Designing a minibinder against 8-oxo-dGTP diphosphatase

This site on 8-oxo-dGTP diphosphatase poses a mixed chemical problem. Small hydrophobic patches of valine, leucine and proline lie among acidic side chains and exposed loop backbone. A binder has to cover the greasy parts without depriving the polar groups of partners.

Target sequence: MADDEMWDVTDVQGTPTGTFHRRGDGPLPAGSFHIVASVCVVASTGRVLVSRRAEGKDYPLAWEFPAGSALRGESSRRGAARELDEEVGISVLPDELVRVGRVVEERALFDLWTVRLDEEPSVVVDPEEVLDAEWVDLDEVRRRWQAGVFATPWNARFTQLWASLEQAVRAEP

Starting minibinder, 74 residues: IDEDSPQGRAAFAKYKAQRDALEREHAALMAAAKSAGMSEEELRKERYESQKFYTARGKQLKQDFEQYLEENGQ

Predicted complex (target, then binder):
């Protein structure tokens, strides 16, 4: 279950220290990190997928790109692909993901990835994790971020990564 | 478990095709419900229940795919 979920502990560079942390065992020690990975999915229309967190989760009802923690022994890239599949049912190979960047947070290394699809599919969400999902253009993402309806960690993530994200989303395939 | 091997890529392609077909089935179900004139509240309930059903089926497909990779990833 989520409380039995195990993470690799890393240094600030993302190098595993060789120890593990169980999600439910409180905060990581100071100076220790785990990897959180997220995917901005870009549809053939140029729109991106945003998901709304379910009511029972931290930051309930807030928007984000699908995200979750990398598991023990799992790379950021594999964790990102796995979480995308689990939360919104979009299946991609990890090798299809392209890195946007990393934000160093207090106890997490947050990685943002992108992937382009050849279509704009209907999305089936896991209602235990995700209340709803929408395809929106990047200007709408910015408007929601500025309106304060994204989960709070995304404020720093967008501030640091927005230019790189814009470039990635608007790049021609 | 080698997703990058030719066998792994073929298995993933099969899994993805199965997931895509499942998602099209769900979309068709919801379109039919809307055409049948369900109220917005009835559609909300149907969406929630169908999402649970299709999520469970998707998880089973993923488990089968992962088991295949484990059993054949010699």
């Amino acid at each position: 279950m989520a409380d039995d979920e195990m993470w690799d502990v890393t240094d600030v560079q993302g190098t595993p220290t060789g120890t593990f942390h169980r999600r439910g065992d409180g905060p990581l020690p100071a100076g220790s990190f785990h990897i959180v990975a997220s995917v901005c999915v870009v549809a053939s229309t140029g729109r991106v997928l945003v998901s709304r967190r379910a009511e029972g989760k931290d930051y309930p009802l807030a928007w984000e790109f699908p995200a979750g923690s990398a598991l023990r022994g799992e790379s950021s890239r594999r964790g990102a692909a796995r979480e995308l599949d689990e939360e919104v049912g979009i299946s991609v190979l990890p090798d299809e993901l392209v890195r946007v960047g990393r934000v160093v947070e207090e106890r997490a290394l947050f990685d943002l990835w992108t992937v382009r699809l050849d279509e704009e599919p209907s999305v089936v969400v896991d209602p235990e994790e995700v209340l709803d999902a929408e395809w929106v253009d990047l200007d709408e993402v910015r408007r929601r971020w500025q309106a304060g309806v994204f989960a709070t960690p995304w404020n720093a993530r967008f501030t640091q990564l927005w230019a790189s994200l814009e470039q990635a989303v608007r790049a021609e395939p | 478990i080698d997703e990058d091997s030719p066998q792994g890529r073929a298995a993933f392609a099969k899994y993805k095709a199965q997931r895509d077909a499942l998602e099209r089935e769900h979309a068709a179900l919801m379109a039919a419900a809307k055409s049948a004139g369900m109220s917005e509240e009835e559609l909300r309930k149907e969406r929630y229940e169908s999402q649970k059903f299709y999520t469970a089926r998707g998880k089973q497909l993923k488990q089968d795919f992962e088991q295949y990779l484990e059993e054949n990833g010699q």

All structures and changes in binding described here are computational predictions, and none is confirmed by measurement. Each design is compared with the parent sequence, the best one so far. Target residues are labelled as such, and all others belong to the binder.

1. Q: Is predicted binding worse or better with p.Arg19Ile? A: Worse. Arg19, in the first helix, forms a salt bridge with target Asp85. Isoleucine cannot supply that charge pairing, which may explain the loss, though the variant has no reliable binding geometry to inspect.

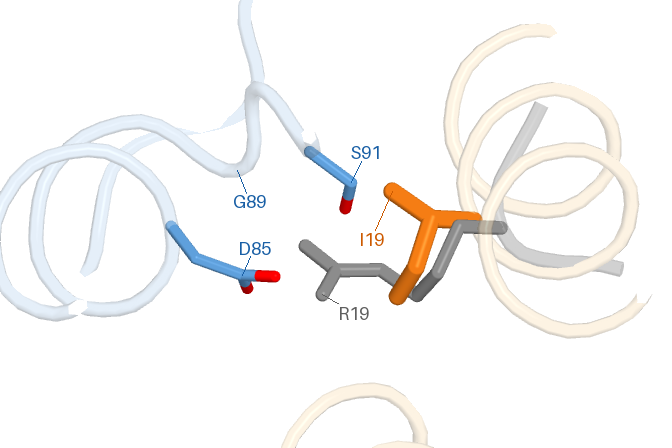
p.Arg19Ile overlaid on the parent's pose, with the old side chain gray, the new one orange, and target Asp85, Gly89 and Ser91 blue. These views use one predicted model apiece and draw its polar contacts as dashes; the discussion ignores those that don't recur across predictions.

2. Q: Does p.Asp4Tyr + p.Gln51Leu favour binding or disfavour it? A: It greatly favours predicted binding. Loop residue Asp4 sits near the like charge of target Asp95, whereas tyrosine rests on target Leu93. In the second helix, Leu51 extends glutamine's contact with target Pro127 to target Val124 and Val125. Arg47 also gains bonds to target Leu131 and Asp132. Less repulsion and more hydrophobic burial may both help. Both swaps enter the parent sequence.

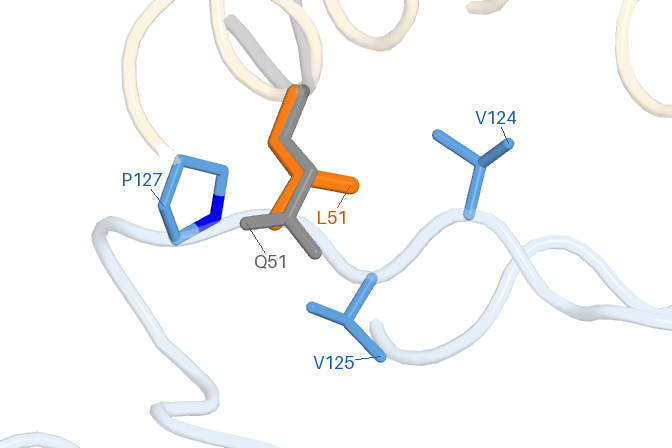
p.Gln51Leu beside target Val124, Val125 and Pro127.

3. Q: Does p.Arg47Phe + p.Leu51Phe compromise binding? A: Yes, modelled binding is compromised. Arg47 hydrogen-bonds to the backbone of target Leu131 and pairs with target Asp132, while Phe47 finds no lasting partner. Phe51 keeps leucine's contacts and adds target Asp126, but Glu23, Tyr48 and Thr55 lose interactions. Either swap could be responsible.

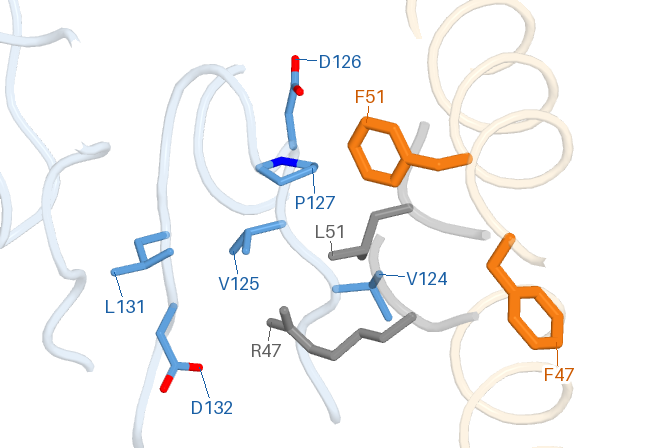
p.Arg47Phe + p.Leu51Phe with target Val124 through Pro127, Leu131 and Asp132.

4. Q: Is the p.Lys52Asn + p.Thr55Asn variant a stronger binder than the parent sequence, or a weaker one? A: A far weaker one, by prediction. In the second helix, Thr55 hydrogen-bonds to the backbone of target Val125 and lies against target Asp126, but Asn55 only grazes that loop. Asn52 drops lysine's faint contact with target Pro127. The missing hydrogen bond is one plausible cause.

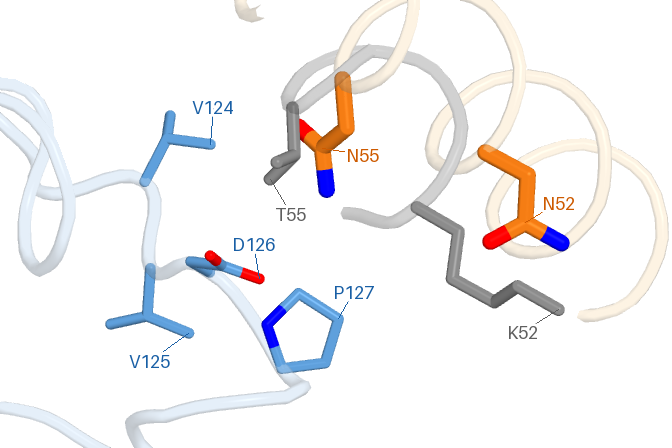
p.Lys52Asn + p.Thr55Asn along target Val124 through Pro127.

5. Q: Is binding worse or better with p.Phe12Leu + p.Arg47Lys? A: It is predicted to be much worse. Phe12, in the first helix, covers target Ser91, Val92 and Leu93, and Arg47 engages target Leu131 and Asp132. The variant cannot be placed reliably. Both swaps look conservative, but leucine lacks the flat ring and lysine the branched hydrogen-bonding head, and either may matter.

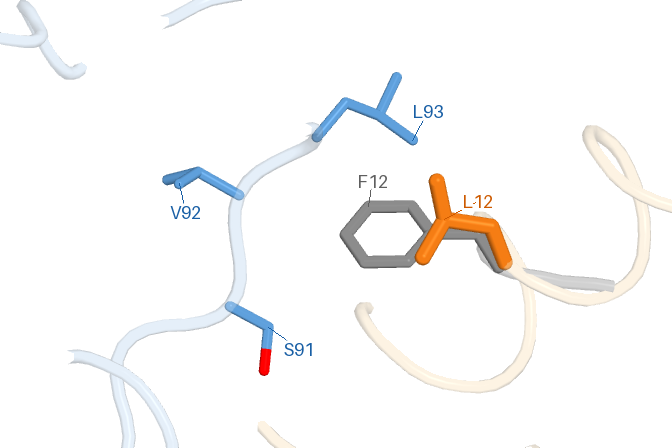
p.Phe12Leu overlaid on the parent's pose by target Ser91, Val92 and Leu93.

6. Q: Does p.Lys52Thr favour binding or disfavour it? A: It strongly disfavours computed binding. Lys52 only brushes target Pro127, so losing that contact hardly explains the result. Elsewhere, His26 leaves target Val124 and Arg47 loses its bond to target Leu131. Lysine may help indirectly, perhaps through long-range attraction to this acidic surface.

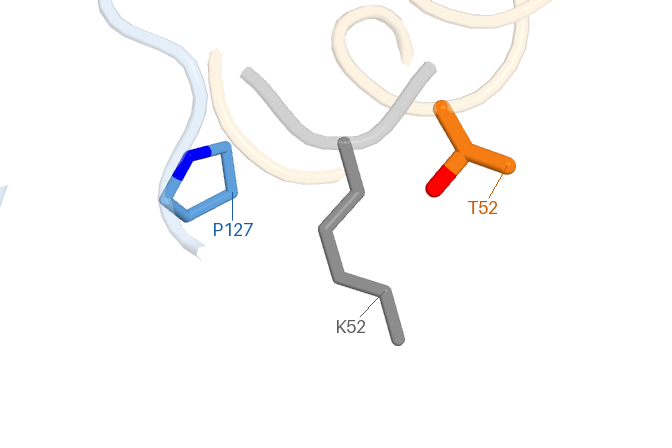
p.Lys52Thr near target Pro127.

7. Q: Is binding compromised by p.Phe12Tyr + p.Arg19Glu? A: Yes, severely, in the prediction. In the parent sequence, Phe12 covers target Ser91 through Leu93 and Arg19 lies against target Gly89. No dependable complex emerges for the variant. The added hydroxyl could be costly, as could a negative charge near target Asp85.

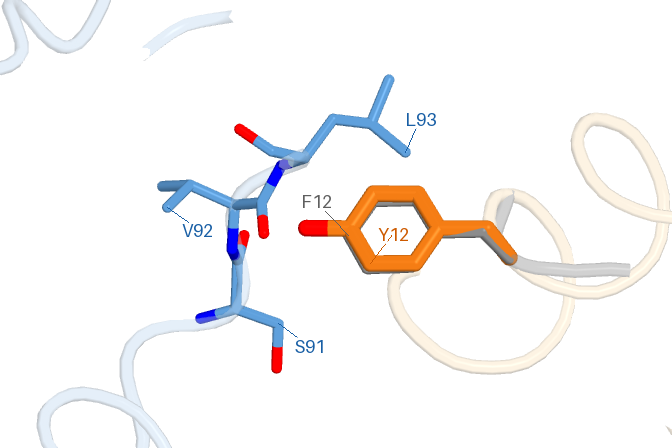
p.Phe12Tyr overlaid on the parent's pose by target Ser91, Val92 and Leu93.

8. Q: Which better describes p.Tyr15Leu + p.Leu51Trp, a stronger binder or a weaker one? A: A much weaker predicted binder. Tyr15, in the first helix, hydrogen-bonds to target Asp85, which leucine's side chain cannot do. Tryptophan may also crowd Leu51's place against target Val124, Val125 and Pro127. The variant's placement is too uncertain to check either idea.

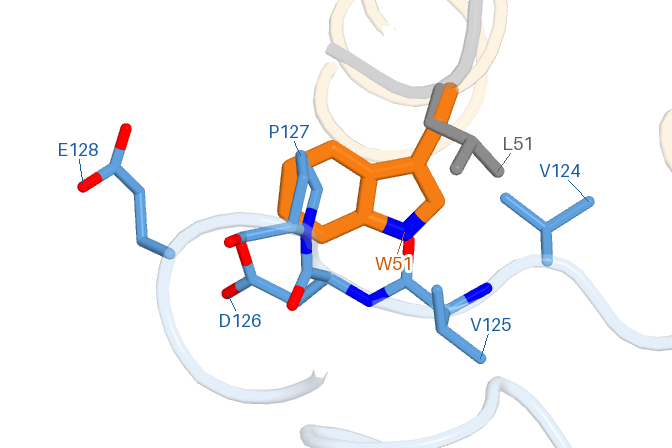
p.Leu51Trp overlaid on the parent's pose by target Val124 through Glu128.

9. Q: Is binding worse or better with p.Glu3Arg + p.Tyr48Ser? A: Far worse, as computed. Loop position 3 trades contact with target Asp95 for a backbone hydrogen bond to target Arg78. In the second helix, Tyr48 leans on target Pro127, a contact that serine fails to keep. His26 and Leu51 also leave target Val124. Losing the ring may loosen this region, though the charge reversal could contribute.

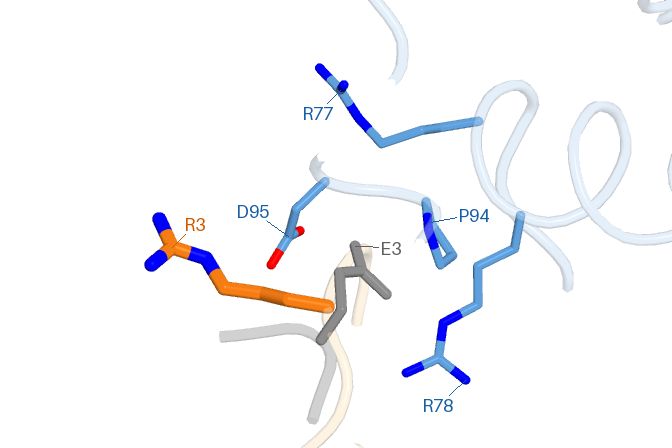
p.Glu3Arg with target Arg77, Arg78, Pro94 and Asp95.

10. Q: Does p.Phe12Tyr alone favour binding or disfavour it? A: It sharply disfavours predicted binding. Phenylalanine sits on target Ser91, Val92 and Leu93, yet an added hydroxyl leaves no trustworthy bound arrangement. The site may lack room or a partner for that group. This swap alone could account for the result of design 7.

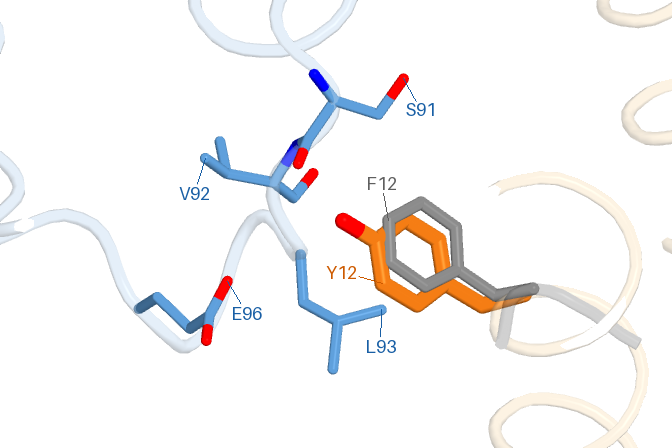
p.Phe12Tyr with target Ser91, Val92, Leu93 and Glu96.

11. Q: Does p.Phe12Met + p.Leu51Met compromise binding? A: Yes, modelled binding suffers greatly. Phe12 and Leu51 cover the patches around target Val92 and Val125, respectively, and with methionines the binder has no clear placement. Hydrophobicity alone seems insufficient, perhaps because flexible chains fit less snugly and cost more to hold still.

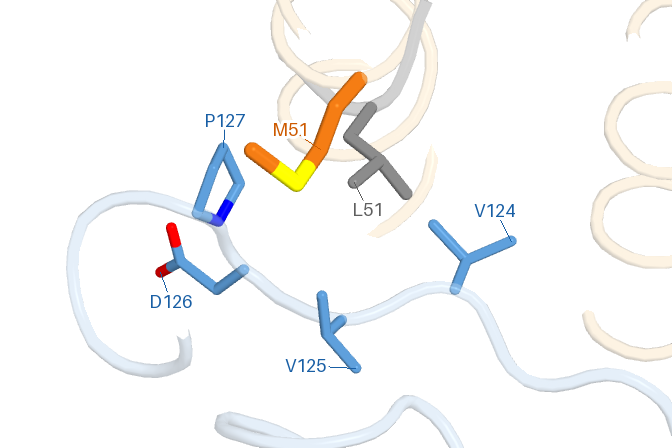
p.Leu51Met overlaid on the parent's pose by target Val124 through Pro127.

12. Q: Does p.His26Asp + p.Tyr48Trp make a stronger binder or a weaker one? A: A far weaker one is predicted. His26, in the first helix, rests on target Val124, which aspartate scarcely reaches. Trp48 keeps the contact with target Pro127, but Arg47 loses its bonds to target Leu131 and Asp132. New bonds from Lys62 to target Arg82 and Asp85 apparently do not compensate.

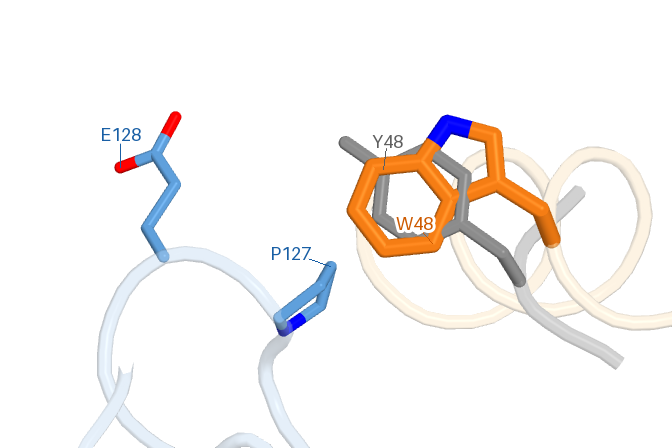
p.Tyr48Trp beside target Pro127 and Glu128.

13. Q: Is binding worse or better with p.Arg19Val + p.Tyr48Phe? A: It is expected to be much worse. Arg19 contacts target Gly89 and Tyr48 target Pro127, while the variant's contacts are uncertain. Valine, like isoleucine earlier, removes reach and positive charge, but the loss of tyrosine's hydroxyl may also count.

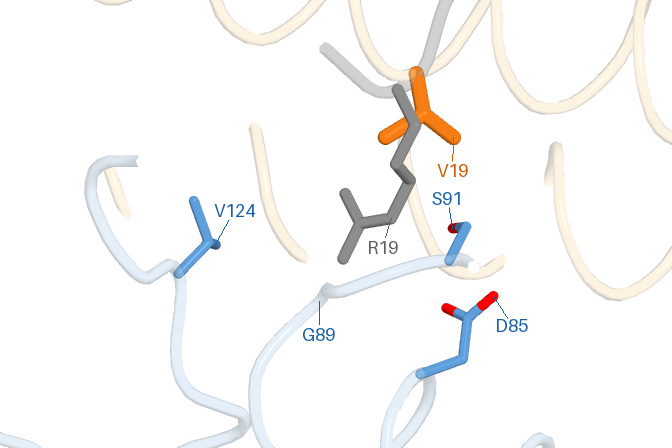
p.Arg19Val with target Asp85, Gly89, Ser91 and Val124.

14. Q: Does p.Tyr54Phe favour predicted binding or disfavour it? A: Neither, it seems. Tyr54, in the second helix, skims target Val124, and phenylalanine settles more fully against it without clear benefit. The hydroxyl appears dispensable here. The parent sequence keeps tyrosine.

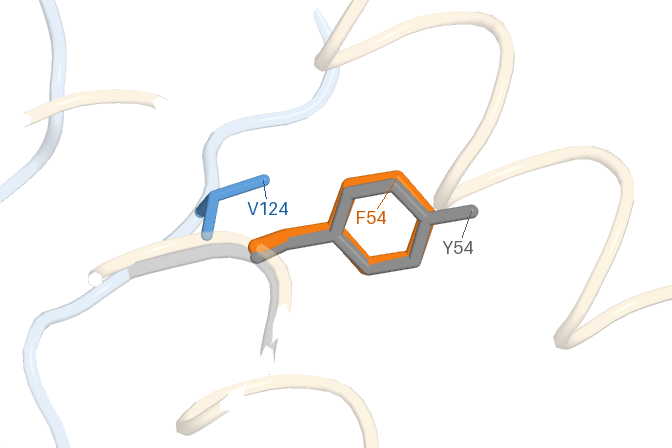
p.Tyr54Phe beside target Val124.

15. Q: Is binding compromised by p.Asp20Gln + p.Ala27Glu? A: No, predicted binding is strengthened. In the first helix, Asp20 lies close to target Glu119, and neutral glutamine, which only grazes it, presumably relieves the repulsion. Further along, Glu27 makes fuller contact with target Ser122 than alanine does. Both swaps are carried forward.

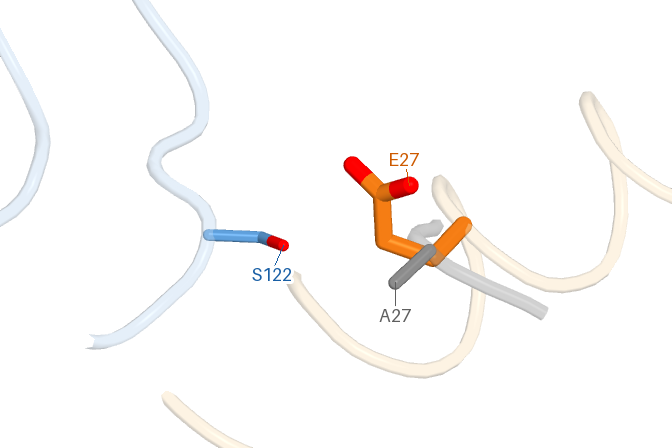
p.Ala27Glu beside target Ser122.

16. Q: Is the p.Glu27Ala variant a stronger binder or a weaker one? A: Neither; it is predicted to bind about equivalently. Contact with target Ser122 fades, while Gln20 gains a hydrogen bond to target Glu119. Since this reversal costs little, the previous gain probably comes mainly from Gln20. The parent sequence retains Glu27.

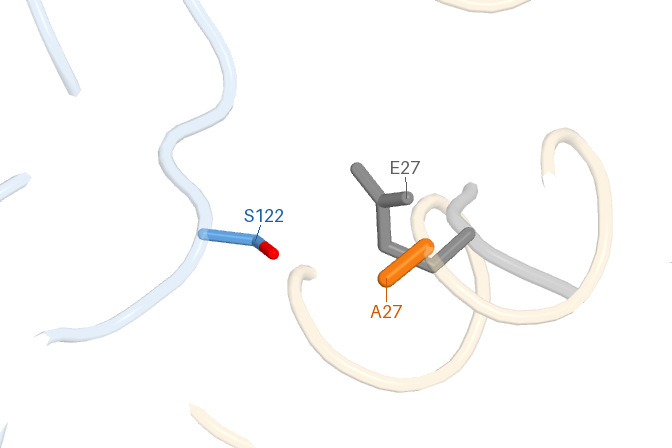
p.Glu27Ala beside target Ser122.

17. Q: Is binding worse or better with p.His26Phe + p.Lys52Phe? A: Far worse, as modelled. Phe26 still meets target Val124, and Phe52 covers target Pro127 more fully than lysine does. However, Arg47 loses its bonds to target Leu131 and Asp132, and Leu51 leaves target Val124. Extra local packing seems to come at the expense of other contacts.

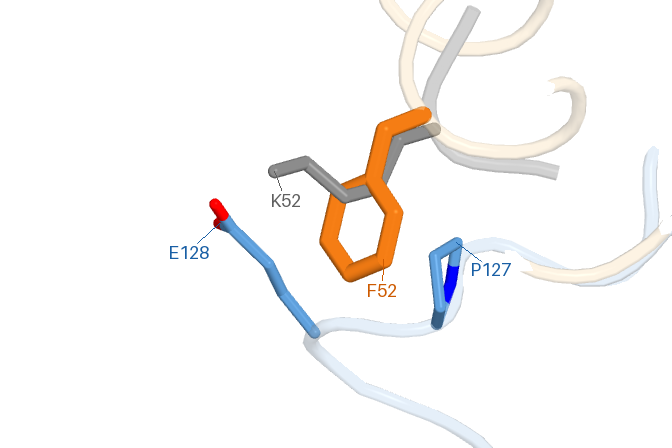
p.Lys52Phe beside target Pro127 and Glu128.

18. Q: Does p.Glu23Asn favour binding or disfavour it? A: It favours predicted binding. Glu23, in the first helix, simply lies against target Val124. Asn23 hydrogen-bonds to the backbone of target Gly89 and Ser122 and nestles against target Ser122, Val123 and Val124. Its short, neutral amide can donate hydrogen bonds where a carboxylate cannot, which likely suits exposed backbone. The swap is kept.

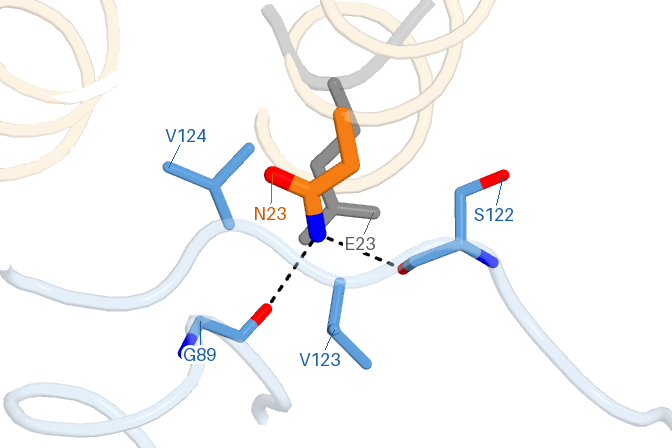
p.Glu23Asn with target Gly89, Ser122, Val123 and Val124.

The best design overall is p.Asp4Tyr + p.Asp20Gln + p.Glu23Asn + p.Ala27Glu + p.Gln51Leu. It is predicted to bind far better than the start, with a confidently modelled interface.

Final sequence: IDEYSPQGRAAFAKYKAQRQALNREHEALMAAAKSAGMSEEELRKERYESLKFYTARGKQLKQDFEQYLEENGQ

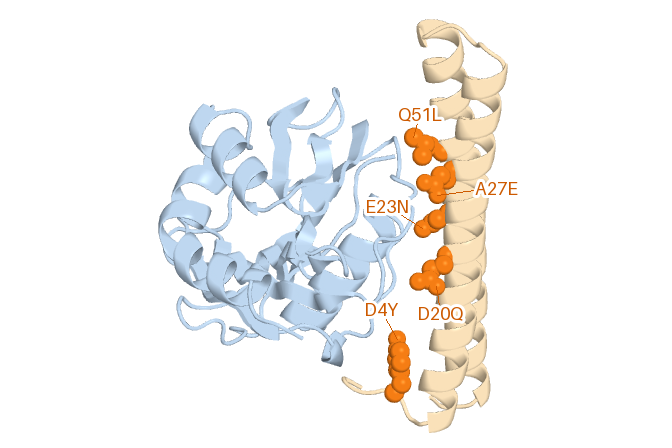
The final complex, with the target pale blue, the binder pale orange and side chains that differ from the start as orange spheres.

The predictions favour closely fitted hydrophobic side chains on two patches. Phe12 covers target Ser91 through Leu93, with Tyr4 alongside. Leu51, Tyr48 and His26 cover the stretch from target Val124 to Pro127, although their individual roles are inferred from paired swaps.

Around these patches, the predictions favour positive residues facing acids: Arg9 at target Asp95, Arg19 at target Asp85, Arg47 at target Asp132 and Lys59 at target Asp126. Lys52 is worth keeping despite its slight contact. Neutral hydrogen-bonding groups suit the remaining polar sites, with Asn23 and Thr55 meeting target backbone, Tyr15 facing target Asp85 and Gln20 facing target Glu119. Positions 27 and 54 allow some latitude. The choices to avoid, by prediction, are acids at positions 20 and 23, loss of the positive side chain at 19 or 52, and even a close substitute for Phe12.